Reading an antibody interface on a nucleoside phosphorylase

A single tyrosine, part aromatic ring and part hydrogen-bonding group, stands among the strands of our binding site. The target is pyrimidine/purine nucleoside phosphorylase from Cellvibrio japonicus, and the binder is an antibody Fv. All structures and binding outcomes here are computed, not measured.

Target sequence: MFKVNEYFDGAVKSIAFQTETLPATVGVMAKGSYEFGTSQKEYMTVVSGSLTVVLPGSDKAETFTQGQTFIVEANQRFNVTADVESSYLCCYE

Starting design: VH: QVQLQQSGPRLVRPSQTLSLTCAISGDSISGSLHWWSWIRQSPSRGLEWLGRTAVFGFVLNDYAVSVKSRITVNPDTSRNQFTLQLNSVTPEDTALYYCAREVFKGLTFDIWGQGTLVTVSS VL: QSALTQPASVSGSPGQSITISCTGTSSDIGGYNYVSWYQQHPDKAPKVLLYEVSKRPSGVSSRFSGSKSGNTASLTISGLQAEDQADYHCSSFARGSQLVFGGGTKLTVL

Modelled complex:
């Protein structure tokens, strides 16, 4: 059965599932700013909306919109701003 | 076996739209976590990634900066195929066009179509 | 202009080793470990040789190996054989959700 994961008092929610290739989550973020940590490598694809991200090792913000992917290595911390209510697919490796 | 079969016109006049189709067999474009890409090859620029599409609840598109203003890649789930439309072509768009499956693991192109040489000239 | 720089041609004799370089920037090769290499024989589509810098897909000979240092990735072909004569292309994931290629290298086996 699918478990709903909640973060930041419910401002970010995701559901984990298994794909043909990698474990994944599909999630939503309310407009706002969040700091995330990774335990695995993450392939983050924006499904709807806009995420502005400061990736590990960078001091520049980058904005990703529908269809765009960014990658965060395992055991990192990074900042995400959902510029509007947004949804994403994250694959883990 | 996954196979990609390309079709479309091989001659396009400047300022017109280049349109190509890639038919997929042995895999499904819908619900797949594969990206479906267009790549072209010319003597002057070598291989050039143009863009990709995927279907995951939504149609997802991602395009190369160099062509973003002129390109559309559309999936057609009922026919299990995807298309390239490149608007306002010039002779610089003359190239060998490939469709390819882009596997998410390693961000690589593991299955390629046969290639279509498209000439843009008056 | 290709986003990644490769030598236009390299050559080697059967049995020897050769290395093909692929140079980018901190926004692609230097910033990510997502370099792929493709072999392309005349009139054929490219075929993947390596991904994630150094990983080989099933069925690819261990004579092909890859590495990177800073902004430069390298493909090494050991035990060079006549059938290795082909074009070789590198690619990298790049900042802004881009995929970029090198200009290609023609390998001649003499």
């Amino acid at each position: 059965m699918f478990k709903v994961n909640e973060y930041f008092d419910g401002a970010v929610k995701s559901i984990a599932f298994q794909t043909e290739t990698l474990p994944a989550t599909v999630g939503v973020m309310a407009k706002g700013s969040y700091e995330f940590g990774t335990s695995q490598k993450e392939y983050m694809t924006v499904v709807s909306g806009s995420l502005t991200v400061v990736l590990p090792g960078s001091d520049k913000a980058e904005t990703f919109t529908q269809g765009q992917t960014f990658i965060v290595e395992a055991n990192q911390r990074f900042n995400v701003t959902a510029d509007v209510e947004s949804s994403y697919l994250c694959c883990y490796e | 076996q996954v196979q990609l079969q390309q079709s479309g016109p091989r001659l396009v006049r400047p300022s017109q739209t280049l349109s190509l189709t890639c038919a997929i067999s042995g895999d499904s474009i819908s619900g797949s976590l594969h990206w479906w890409s267009w790549i072209r090859q010319s003597p002057s620029r070598g291989l050039e990634w143009l863009g990709r599409t995927a279907v995951f609840g939504f149609v997802l598109n991602d395009y190369a900066v160099s062509v973003k203003s002129r390109i559309t890649v559309n999936p057609d789930t009922s026919r299990n195929q995807f298309t390239l439309q490149l608007n306002s072509v010039t002779p610089e768009d003359t190239a060998l066009y490939y469709c390819a499956r882009e596997v998410f693991k390693g961000l690589t192109f593991d299955i390629w179509g046969q290639g279509t040489l498209v000439t843009v000239s008056s | 202009q290709s986003a990644l720089t490769q030598p236009a041609s390299v050559s080697g004799s059967p049995g020897q080793s050769i290395t093909i370089s692929c140079t980018g920037t901190s926004s692609d090769i230097g910033g990510y470990n997502y370099v792929s290499w493709y072999q392309q024989h005349p009139d054929k589509a490219p075929k993947v040789l390596l991904y994630e810098v150094s990983k080989r897909p099933s069925g690819v000979s261990s004579r092909f190996s890859g590495s990177k240092s800073g902004n430069t990735a390298s493909l090494t072909i050991s035990g060079l054989q006549a059938e290795d004569q082909a074009d070789y292309h590198c690619s990298s994931f790049a900042r802004g959700s881009q995929l970029v290629f090198g200009g290609g290298t023609k390998l001649t086996v003499l």

Binder residues carry VH or VL, and all others, such as that tyrosine, Y43, belong to the target. Numbering is sequential along each chain. Each mutant is made from, and compared with, the best design so far, called the reference.

What does VH H34Y + VH E102L do?

Result: Computed binding goes up, and this mutant becomes the reference. In CDR-H1, VH H34 only grazes E20, whereas the larger tyrosine rests against T21 in the same target loop. Neither side chain at VH 102 holds a target contact. The new packing may help, but the two changes cannot be credited separately.

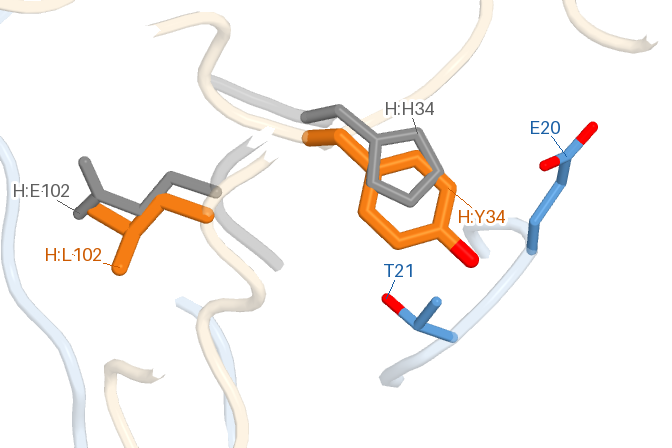
VH H34Y + VH E102L near E20 and T21, with old side chains gray, new ones orange and target residues blue. The close-ups each come from a single predicted structure, whose polar contacts are dashed; the text follows the consensus of the predictions, so the two can differ.

How does VH L33I + VL S97Y fare?

Result: The predicted loss is large, so the reference stands. VH L33 lies against T19 and L89, while VL S97 fits beside Q68 and hydrogen-bonds to the T69 backbone. The mutant cannot be placed reliably on the target. Tyrosine may be too big for the serine's close approach, though isoleucine's different branching could also matter.

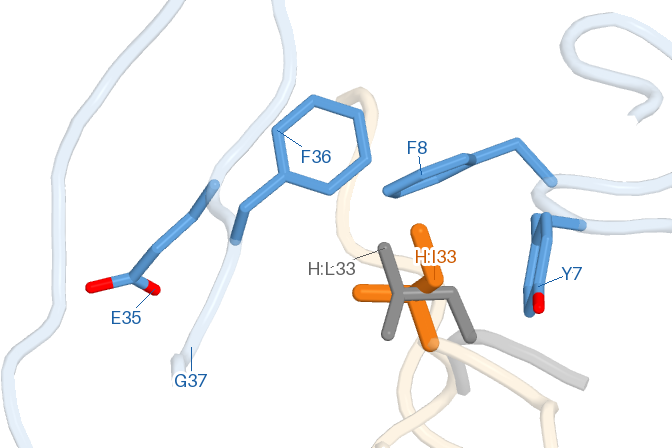
VH L33I, with the earlier binder overlaid and target Y7, F8, E35, F36 and G37 drawn.

What about VH G106N, in CDR-H3?

Result: The prediction is about level, and glycine stays. Its faint contact with Y43 is absent with asparagine. Neighboring VH K105 gains a backbone hydrogen bond to Y43 while VH Y34 leaves T21, so gains and losses may cancel.

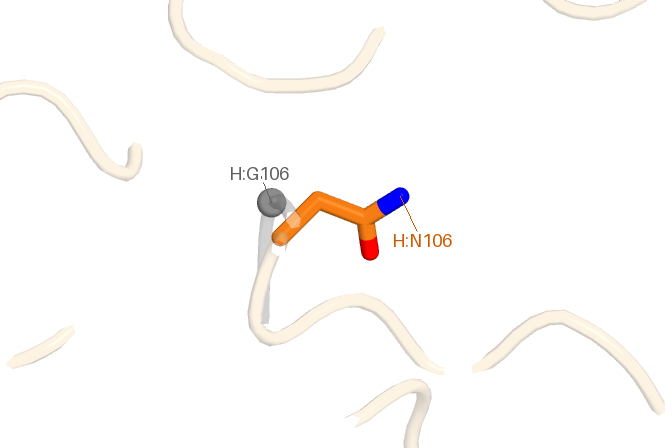
A close view of VH G106N.

What follows from VH V103T + VL Y34A?

Result: This mutant comes out far ahead in the prediction and is the new reference. VH 103 has no lasting target contact either way. VL Y34 hydrogen-bonds to K41 and presses against K41, Y43 and I71, while alanine scarcely reaches I71. Yet VL Y32 now settles on L55 and I71, and VL N33 makes a backbone hydrogen bond to K41. The bulky ring may have kept the rest of CDR-L1 from seating.

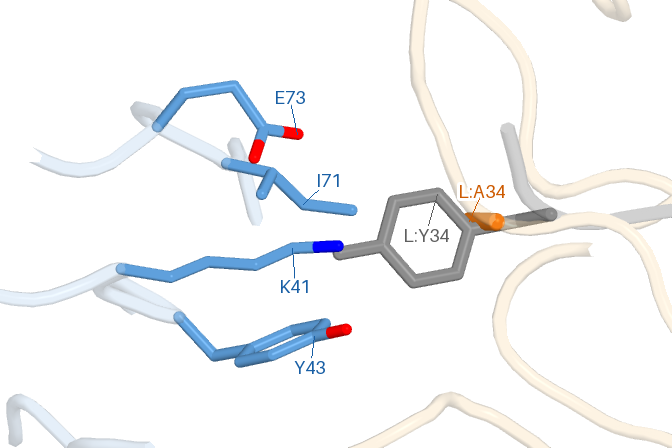
VL Y34A with target K41, Y43, I71 and E73.

What if we reverse one of those changes with VH T103V?

Result: Computed binding hardly moves, and threonine is retained. Neither of these similarly shaped residues engages the target steadily. This points to VL Y34A as the source of the preceding gain.

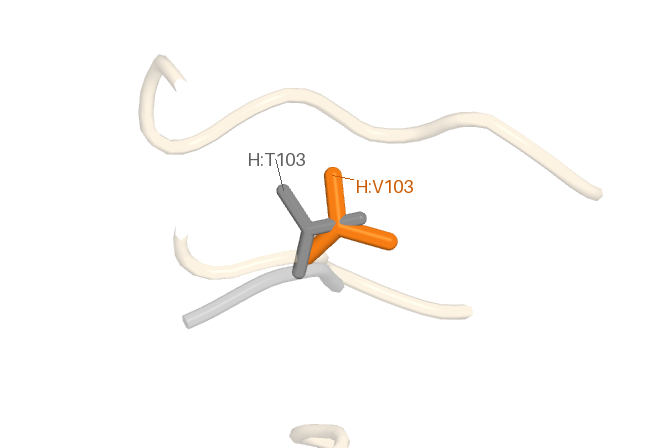
A close view of VH T103V.

How does VH V59T, in CDR-H2, compare?

Result: It is about equal by the score, so valine remains. Both residues merely brush Q66, which suggests that exchanging a methyl for a hydroxyl matters little here.

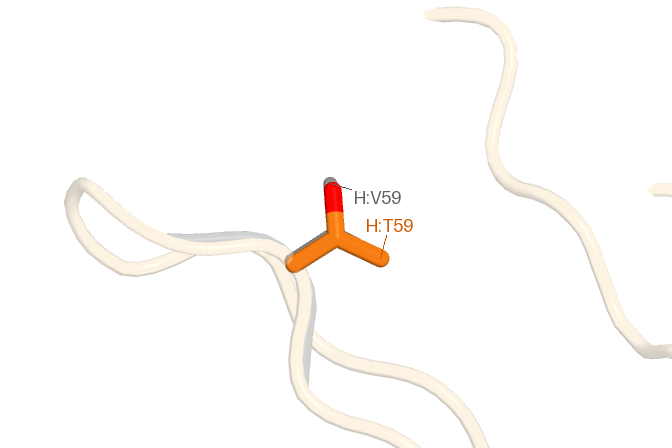
A close view of VH V59T.

And VL A94G, in CDR-L3?

Result: The prediction is essentially unchanged, and alanine is kept. Neither residue has a stable target contact. A salt bridge appears elsewhere, between VH K105 and E93, without a net benefit.

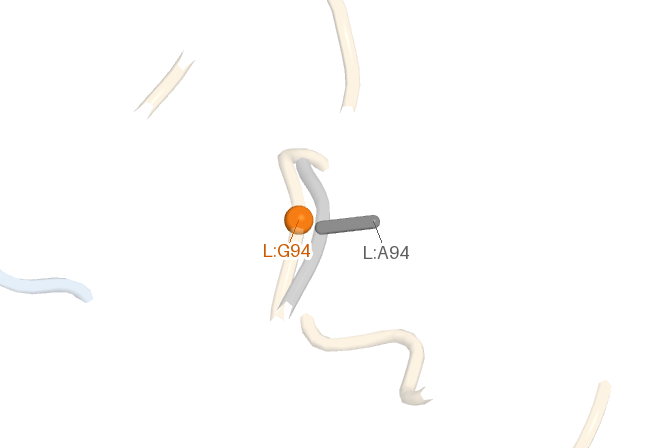
A close view of VL A94G.

What happens next door with VL R95S?

Result: Computed binding goes down, and arginine stays. VL R95 lies along L55 and E62 and forms a salt bridge with the latter. Short, neutral serine hardly reaches E62, so lost charge and lost reach are both plausible causes.

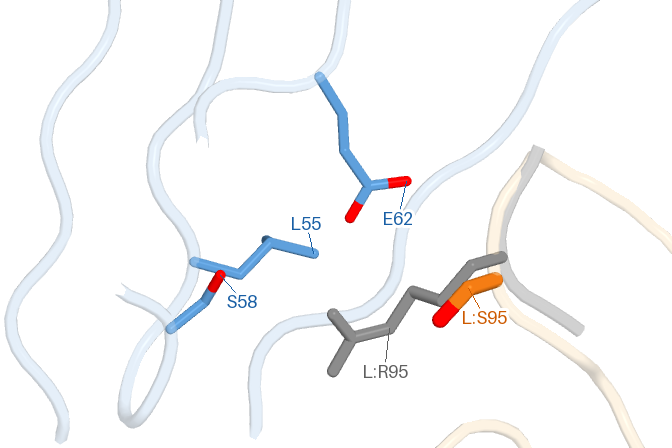
VL R95S with target L55, S58 and E62.

Where does VL N33H + VL A34I land?

Result: It roughly ties in the prediction and is not adopted. Histidine keeps the backbone hydrogen bond to K41 but loses asparagine's contacts with E73. Isoleucine adds packing against Y43 and I71. VL 34 thus seems to have room for more than alanine, at least in this pairing.

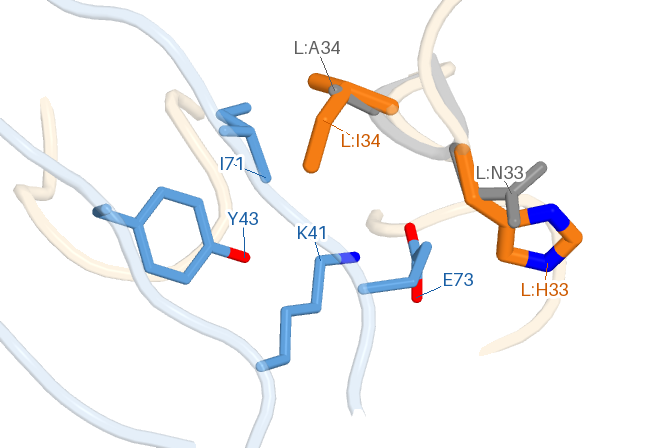
VL N33H + VL A34I with target K41, Y43, I71 and E73.

What would you expect of VH G57V + VH V59T?

Result: Computed binding holds about steady, and the reference is unchanged. The new valine just reaches V47, where glycine has no regular contact, and VH 59 still skims Q66. Such light contacts apparently add little.

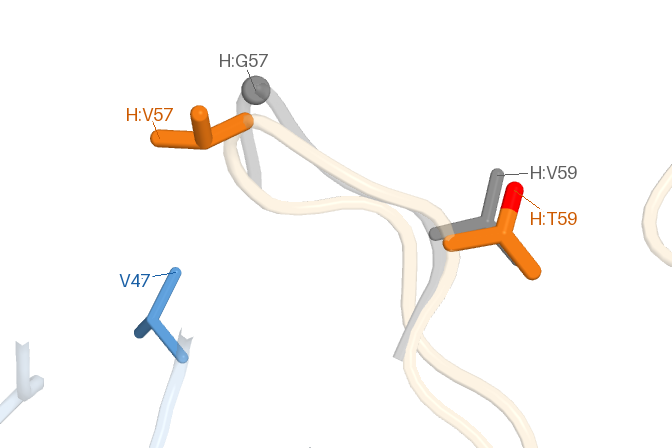
VH G57V + VH V59T with target V47.

How about VH F58Y + VL S97R?

Result: The pair is far inferior by the score and is dropped. In the reference, VH F58 covers V47 and S48, and VL S97 hydrogen-bonds to the T69 backbone. The mutant has no trustworthy modelled placement. Both large losses share a bulky replacement for VL S97, which casts suspicion there, although neither isolates it.

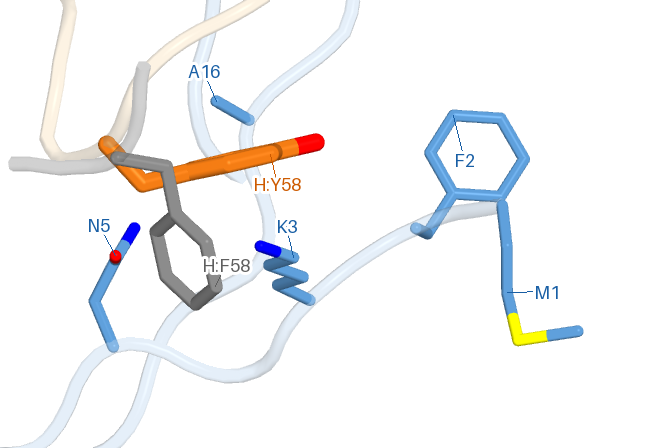
VH F58Y, with the earlier binder overlaid and target M1, F2, K3, N5 and A16 drawn.

What comes of VH W35F + VL R95S?

Result: There is a slight predicted loss, and neither change is kept. VH W35 rests on T45 and G67, which the smaller phenylalanine only grazes, and serine again forfeits the E62 salt bridge. Since VL R95S alone already falls behind, the smaller ring shows no clear cost of its own.

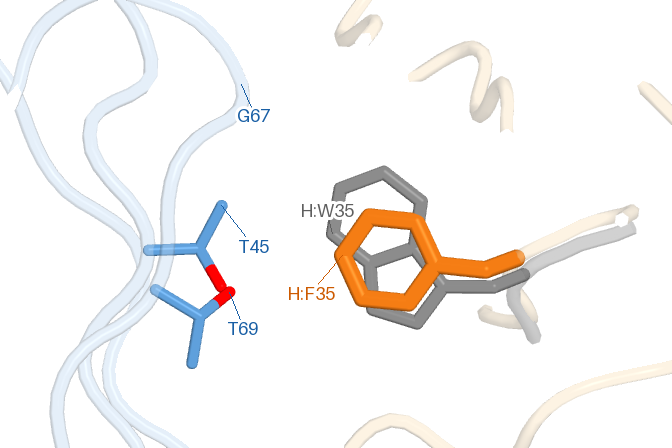
VH W35F with target T45, G67 and T69.

What does VH A54L do in CDR-H2?

Result: A slight predicted gain makes this the reference. Alanine has no consistent target contact, while leucine just reaches L89. It may extend the hydrophobic contact there, though so light a touch is a tentative explanation.

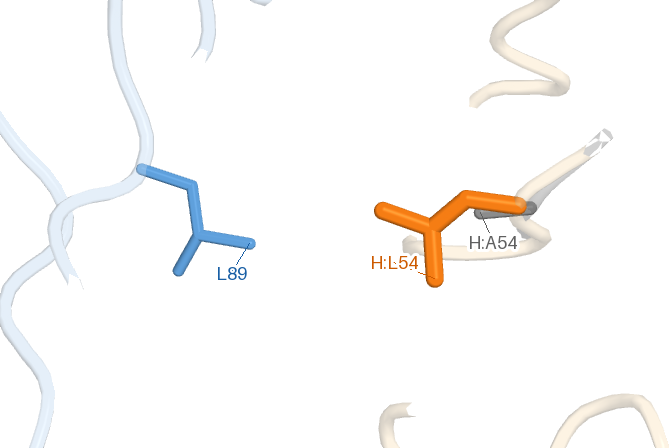
VH A54L with target L89.

How does VL R95N compare?

Result: The change is expected to hurt and is set aside. Asparagine still lies against E62, but the salt bridge and the L55 contact are gone. As with serine, VL Y32 also leaves L55. Simply touching E62 appears insufficient.

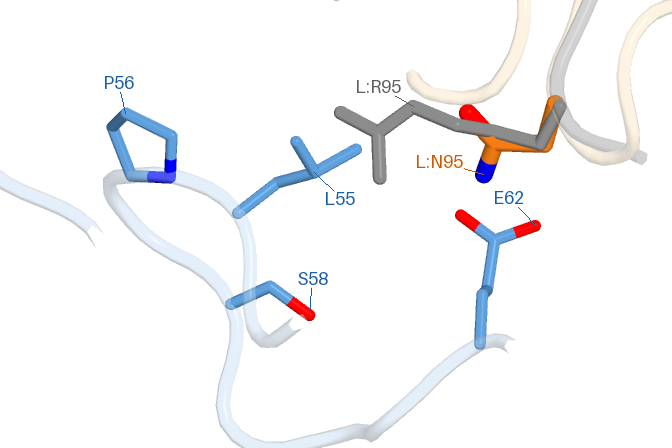
VL R95N with target L55, P56, S58 and E62.

What about VH S32K + VH F56L?

Result: The prediction stays about even, so the reference holds. Lysine forms a salt bridge with E20, which serine only brushes. Leucine gives up phenylalanine's packing on F17, V26 and L89, keeping just a trace of the last. A gain may offset a loss, or both changes may matter little.

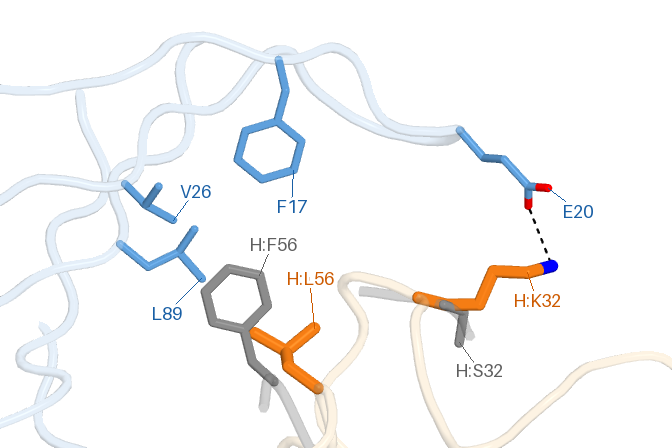
VH S32K + VH F56L with target F17, E20, V26 and L89.

The best design overall carries VH H34Y + VH A54L + VH E102L + VH V103T + VL Y34A. It comes out far ahead of the start in the prediction, with a confidently modelled interface.

Final design: VH: QVQLQQSGPRLVRPSQTLSLTCAISGDSISGSLYWWSWIRQSPSRGLEWLGRTLVFGFVLNDYAVSVKSRITVNPDTSRNQFTLQLNSVTPEDTALYYCARLTFKGLTFDIWGQGTLVTVSS VL: QSALTQPASVSGSPGQSITISCTGTSSDIGGYNAVSWYQQHPDKAPKVLLYEVSKRPSGVSSRFSGSKSGNTASLTISGLQAEDQADYHCSSFARGSQLVFGGGTKLTVL

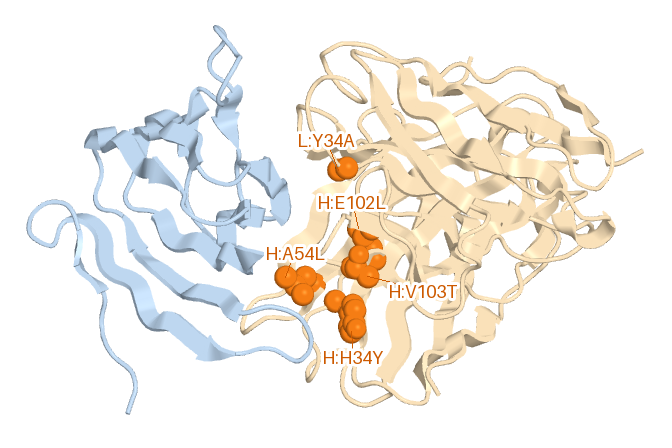
The whole final complex, with the target pale blue, the binder pale orange and side chains that differ from the start as orange spheres.

So what does this target want? The predictions favor hydrophobic and aromatic side chains across its strands: VH L33, VH F56 and VH F104 around L89, VH F58 and VH L60 on V47, and VH L107, VL Y32 and VL F93 around I71. Leucine at VH 54 adds a little, and tyrosine at VH 34 is favored together with leucine at VH 102. Polar contacts complete the modelled interface, with VH R52 bonding to G67 and T69, and VL E52 to K41 and Y43.

The clearest predicted preferences lie in the light chain. Use alanine at VL 34, or possibly isoleucine, and avoid tyrosine there despite its contacts. Keep the long, positive arginine at VL 95 facing E62 rather than a short neutral residue. More tentatively, keep the small serine at VL 97 against the T69 backbone, and avoid bulk at that position.